Mutating a minibinder against a cupin domain

The target was an (S)-ureidoglycine aminohydrolase cupin domain-containing protein: MSEIQVVEAPGADEIAEAKKWPTWDCEPSKFPWSYSQTETCYVLEGHVTVTPDGSQPVEIKAGQMATFPKGMKCTWEVHTYIKKHYNFE

The starting design was a 94-residue minibinder: GKSYPKKHRRVDFKINKNIKVRLQVLFLSKDTVLIMLRITVKGKPIFNMQTTSPKKDAPKALEEMKEEFGDDSEEFEKAFKRARKILKEVLENQ

The site lay mostly on the target's strands, taking in Pro22 to Cys26, Ser29 to Gln37, and Tyr86 to Phe88. It offered several aromatic rings and the acidic Asp25, and the binder met it with four strands of its own. All structures and outcomes were computed, so every binding effect is a prediction, not a measurement. Each trial mutated the best binder so far, called the working design.

Trial 1. Asn48→Ala shortened a residue on the binder's fourth strand that lay against the target's Phe31 and Trp33. With it introduced, predicted binding stayed about the same, and Asn48 was retained. Alanine reached both rings, suggesting that the amide was dispensable.

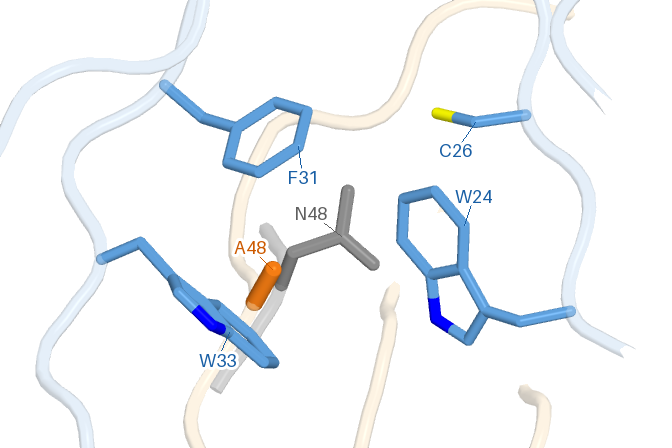
Asn48→Ala, with the old side chain gray, the new one orange, and the target's Trp24, Cys26, Phe31 and Trp33 blue. These views use one predicted model apiece and draw its polar contacts as dashes; a bond that most other predictions lack is treated as absent in the text.

Trial 2. Leu26→Met changed a second-strand residue that touched the target's Phe88. Here the mutation raised predicted binding, and it entered the working design. Methionine kept that contact and added the target's Pro22 and Tyr86, while the binder's Met36 also reached Phe88. The longer, unbranched chain probably followed this hydrophobic surface more closely.

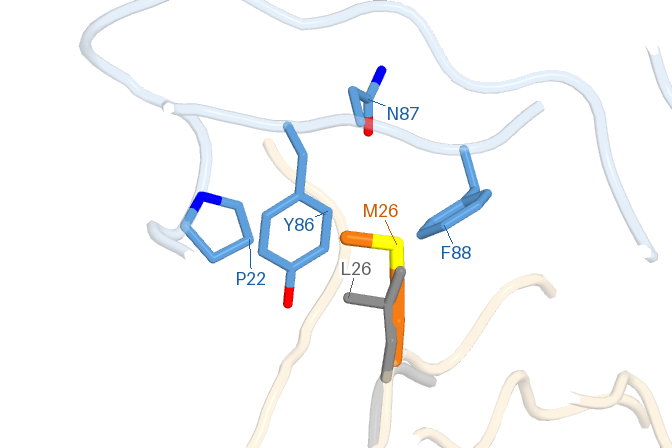
Leu26→Met beside the target's Pro22, Tyr86, Asn87 and Phe88.

Trial 3. Met36→Ile altered a third-strand residue nestled among the target's Trp24, Trp33, Tyr86 and Phe88. In the model, it left the binder far worse at binding, and it was dropped. No reliable complex emerged. Isoleucine is shorter and branches near the backbone, so it may have been unable to thread between the rings.

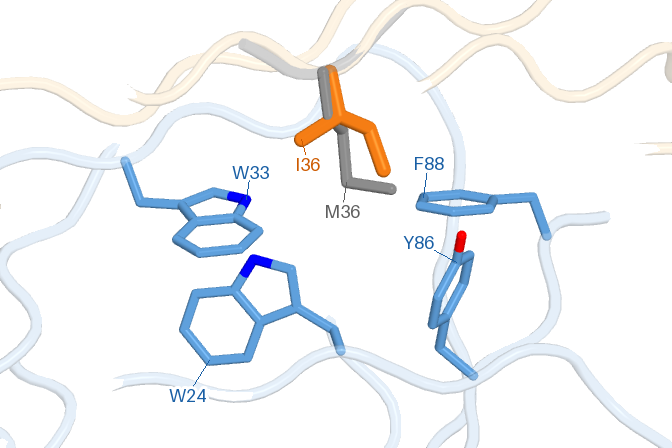
Met36→Ile among the target's Trp24, Trp33, Tyr86 and Phe88.

Trial 4. His8→Tyr + Gln24→Tyr + Arg38→His spanned three strands. On the target, His8 had touched Pro22, and Gln24 had hydrogen-bonded to Tyr86 and the Thr23 backbone. Arg38 had lain along the target's Trp24 and Cys26, holding Asp25 by a salt bridge and a backbone hydrogen bond. Predicted affinity was severely compromised, and the set was discarded. The binder could not be placed with confidence. Lost polar contacts were a plausible cause, though no single mutation could be blamed.

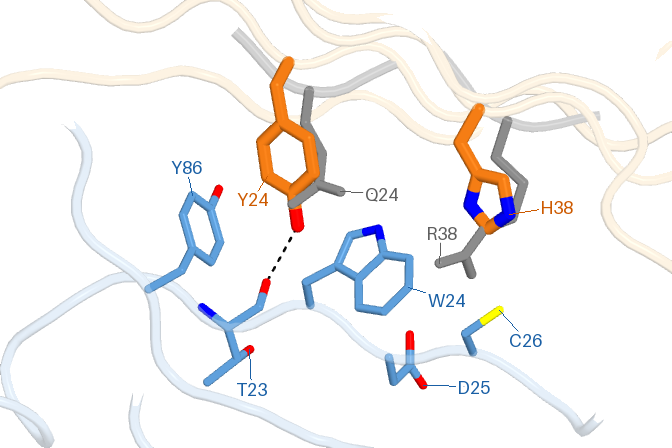
Arg38→His and Gln24→Tyr near the target's Thr23, Trp24, Asp25, Cys26 and Tyr86.

Trial 5. Gly1→Lys + Arg38→Pro + Lys44→Thr changed two residues without steady target contacts, along with the arginine that held the target's Asp25. Against the working design, the computed outcome was strongly negative, and nothing was kept. No dependable arrangement was found. Proline was the likeliest culprit, since it removes the arginine's reach and tends to disrupt strands.

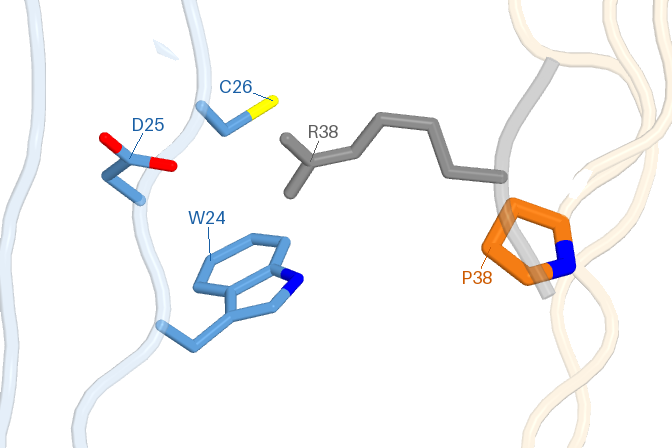
Arg38→Pro beside the target's Trp24, Asp25 and Cys26.

Trial 6. Leu34→Val trimmed a third-strand residue resting on the target's Gln37 and Phe88. With this change, the binder was predicted to bind about equally well, so the working design stood. Valine kept both contacts, and the smaller hydrophobic group apparently sufficed.

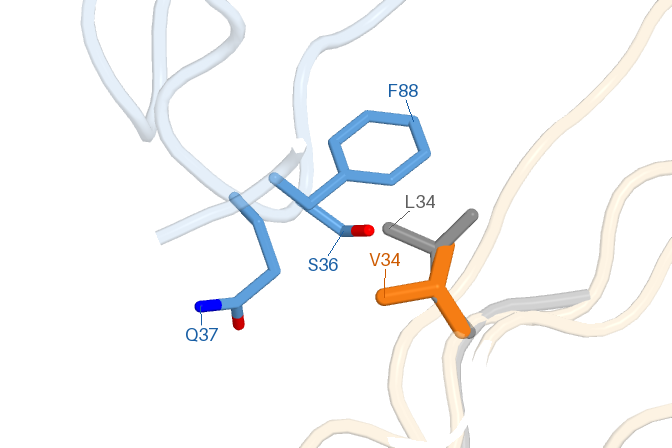
Leu34→Val near the target's Ser36, Gln37 and Phe88.

Trial 7. Arg10→His + Met36→Phe + Arg38→Glu replaced an arginine that grazed the target's Asp25, the methionine in its aromatic cluster, and the arginine paired with Asp25. Once these were introduced, predicted binding weakened sharply, and they were rejected. The model gave no trustworthy complex. Glutamate may have repelled Asp25, and a rigid phenyl ring may have crowded the cluster.

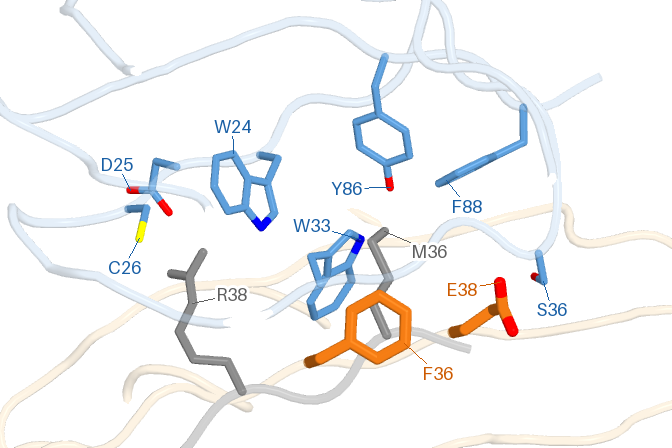
Met36→Phe and Arg38→Glu with target residues including Trp24, Asp25, Trp33, Tyr86 and Phe88.

Trial 8. Lys6→Trp + Leu28→Gln + Met36→Ile changed a loop residue hydrogen-bonded to the target's Phe88 backbone, a leucine against its Gln37, and the methionine among its rings. Here the mutations greatly lowered predicted binding and were not kept. The binder's placement was uncertain. Met36→Ile had done similar damage alone, so little could be learned about the other two.

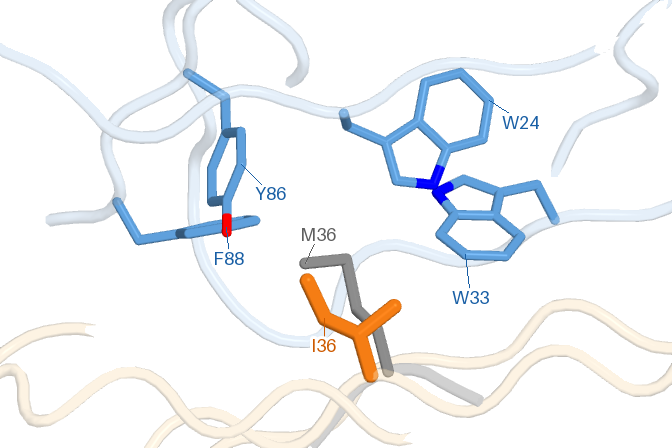
Met36→Ile facing the target's Trp24, Trp33, Tyr86 and Phe88.

Trial 9. Leu28→Phe enlarged the second-strand residue touching the target's Gln37. In the model, the binder appeared far worse at binding, and leucine stayed. The new ring met the target's Phe88 instead, while the binder's Leu34, Met36 and Pro45 lost the target's Gln37, Trp33 and Cys26, respectively. The extra bulk probably shifted the sheet out of its close fit.

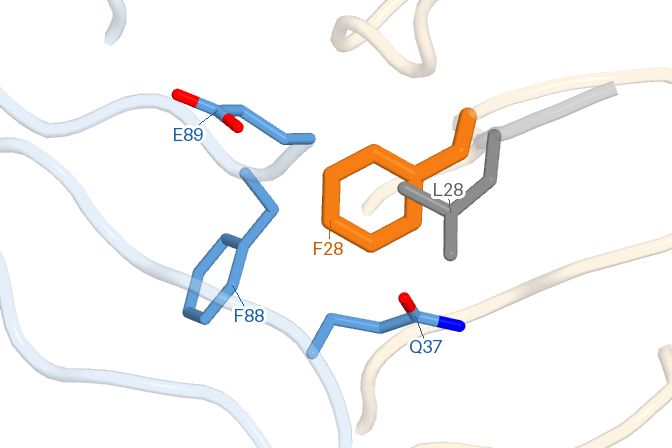
Leu28→Phe near the target's Gln37, Phe88 and Glu89.

Trial 10. Lys6→Glu + Gln24→His + Asn48→Leu altered the hydrogen-bonding partners of the target's Phe88, Thr23 and Tyr86, plus the residue against its Phe31 and Trp33. Predicted affinity fell steeply, and the set was dropped. With no credible complex to inspect, the cause remained open: disturbed hydrogen bonds and crowding by leucine were both possible.

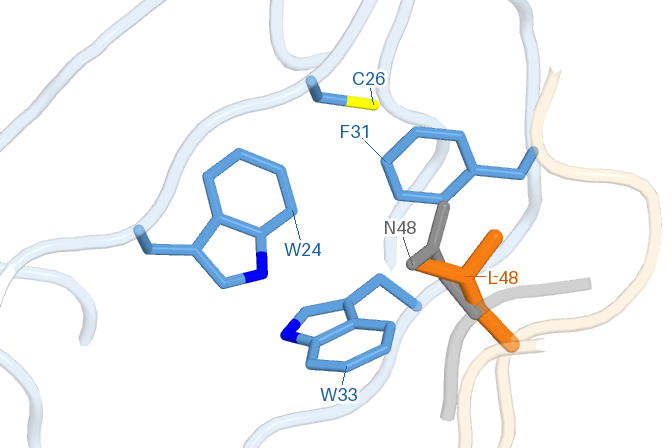
Asn48→Leu near the target's Trp24, Cys26, Phe31 and Trp33.

Trial 11. Leu34→Val + Pro45→Val + Met49→Asn involved the third and fourth strands. On the target, Leu34 had touched Gln37 and Phe88, Pro45 had touched Cys26 and Ser29, and Met49 had only brushed Trp33. Against the working design, the computed outcome was strongly positive, and all three were carried forward. Asn49 hydrogen-bonded to the backbone of the target's Pro32 and Ser34 and lay against Trp33, which also gained a hydrogen bond from the binder's Gln50. Val34 kept the leucine's contacts, Val45 kept only Ser29, and Arg38 lost its salt bridge. Since Leu34→Val alone had been neutral, the gain probably came from the fourth strand, through the new hydrogen bonds, removal of proline, or both.

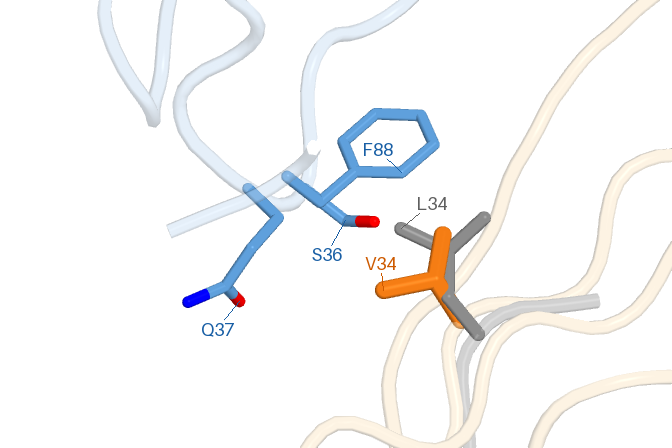
Leu34→Val beside the target's Ser36, Gln37 and Phe88.

Trial 12. Lys14→Arg + Thr51→Val + Glu77→Lys changed two residues with no steady target contact and a fourth-strand threonine that grazed the target's Ser36. With these made, the binder was predicted to bind far worse, and none was adopted. The new side chains added no contacts, but the binder's Gln24 and Asn49 lost hydrogen bonds to the target's Tyr86 and Pro32, and Met36 left the target's Trp24. The effect seemed indirect, and contacts at the mutated sites did not explain it.

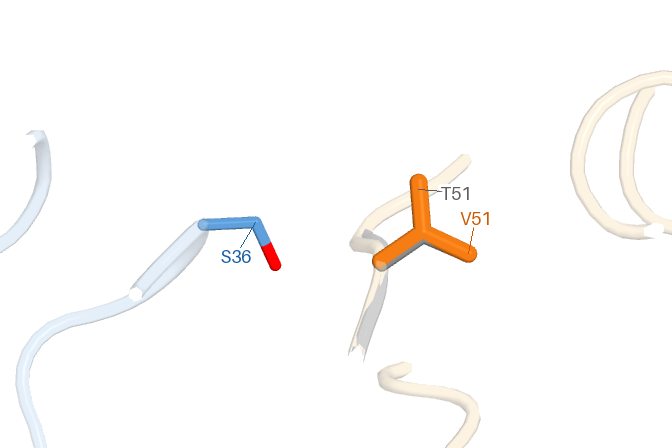
Thr51→Val beside the target's Ser36.

Trial 13. Ser53→Ala + Pro59→Ala + Lys60→Glu altered fourth-strand and first-helix residues that had no lasting contact with the target. After their introduction, predicted binding stayed about the same, and the working design was unchanged. The replacements did not engage the target either.

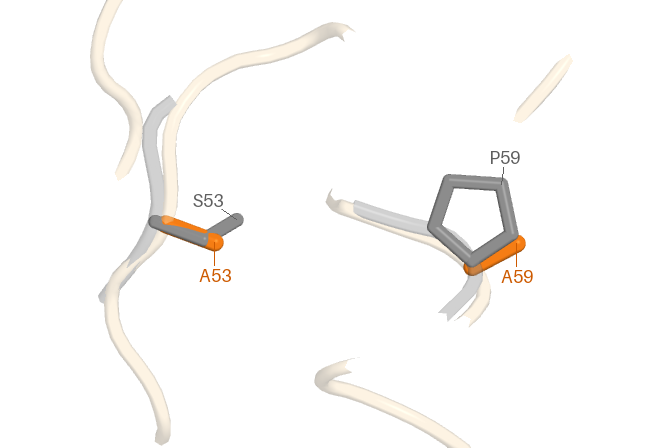
Ser53→Ala and Pro59→Ala, with no target residue close enough to draw.

Trial 14. Thr51→Val + Pro59→Ala + Lys85→Glu changed the threonine near the target's Ser36 and two helical residues without steady contacts. Here predicted binding held level, and the set was not kept. Val51 still only grazed Ser36, and the binder's Thr52 gained a hydrogen bond to that serine's backbone without evident benefit.

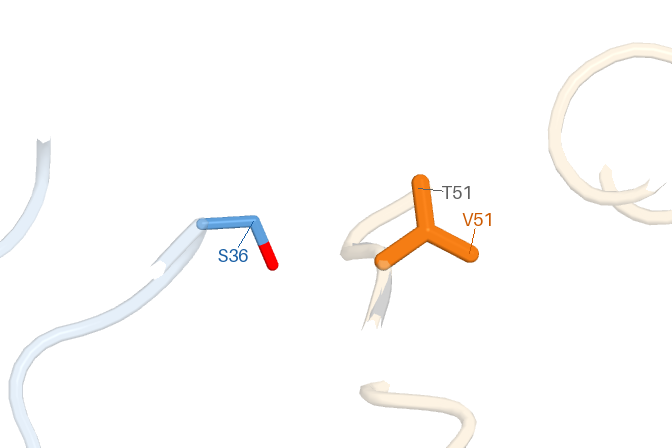
Thr51→Val next to the target's Ser36.

Trial 15. Lys88→Arg changed a second-helix residue with no steady target contact. In the model, the binder appeared no better or worse, so lysine stayed. Arginine preserved the charge and likewise found no partner on the target.

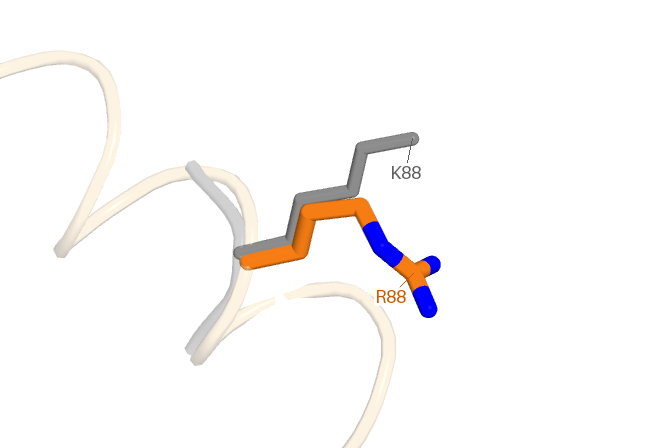
Lys88→Arg, with no target residue near enough to show.

Trial 16. Arg38→Val replaced the third-strand residue that still lay along the target's Trp24 and Cys26 and hydrogen-bonded to the Asp25 backbone. Predicted affinity was badly compromised, and arginine was retained. No reliable complex was obtained. Because the salt bridge was already absent, the arginine's value probably lay in its long packing surface and its bond to the backbone, which valine's side chain could not supply.

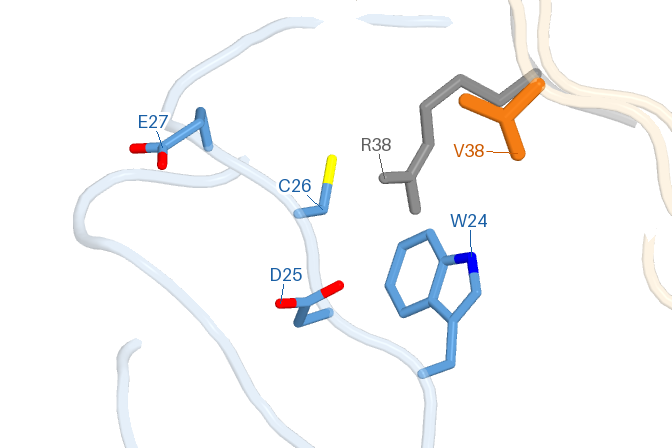
Arg38→Val near the target's Trp24, Asp25, Cys26 and Glu27.

Trial 17. Thr51→Val, now alone, changed the residue skimming the target's Ser36. Against the working design, the computed outcome was flat, and threonine stayed. The contacts changed as in trial 14. The loss in trial 12 therefore seemed to require Lys14→Arg, Glu77→Lys or both, possibly together with the valine.

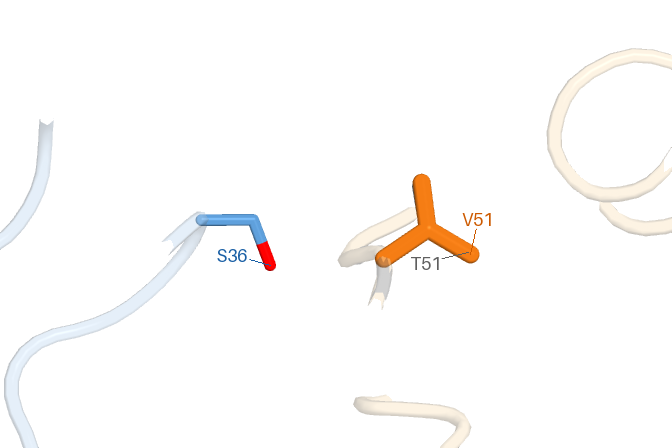
Thr51→Val alongside the target's Ser36.

Trial 18. Lys30→Glu reversed a charge in a binder loop that made no steady target contact. With this change, the binder was expected to bind about equally well, and it was not adopted. Glutamate made no lasting contact either, which probably explained the indifference.

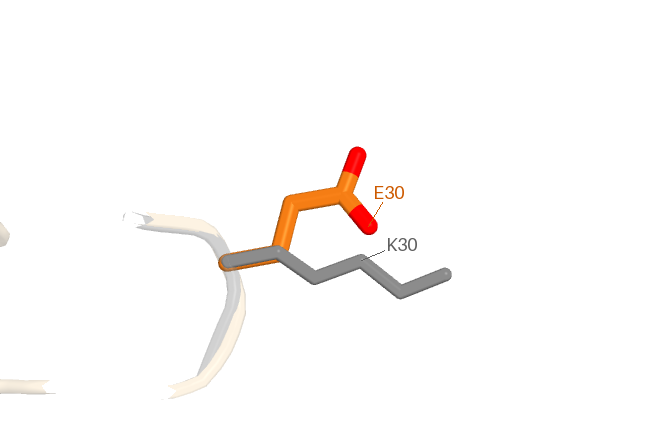
Lys30→Glu, with no target residue within drawing range.

The best design overall came from trial 11 and carried Leu26→Met + Leu34→Val + Pro45→Val + Met49→Asn. Its interface was modelled with confidence, and its predicted binding was far better than that of the starting design.

Its sequence was: GKSYPKKHRRVDFKINKNIKVRLQVMFLSKDTVVIMLRITVKGKVIFNNQTTSPKKDAPKALEEMKEEFGDDSEEFEKAFKRARKILKEVLENQ

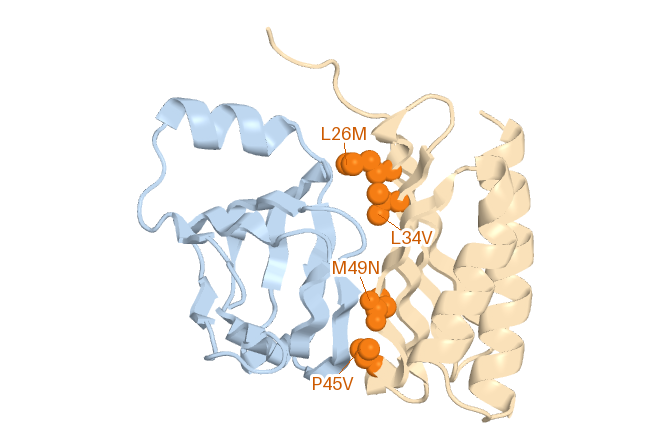
The whole final complex, with the target pale blue, the binder pale orange, and side chains that differ from the start as orange spheres.

For this target, the predictions favored flexible, unbranched hydrophobic side chains against the aromatic surface, with the binder's Met26 and Met36 sharing the target's Tyr86 and Phe88. They also favored polar side chains that reached the target's backbone: Arg38 to Asp25, and Asn49 to Pro32 and Ser34, although Asn49 was tested only alongside Val34 and Val45. The binder's Lys6, Arg22, Gln24, Gln50 and Thr52 supplied further hydrogen bonds, but none was tested alone.

Near the target's Gln37, modest aliphatic groups suited the models, with leucine at binder position 28 and leucine or valine at 34. Position 48 accepted asparagine or alanine. The clearest things to avoid were isoleucine at 36, a bulky ring at 28, and loss of the arginine at 38. Mutations away from the interface brought no predicted gain and were not always harmless.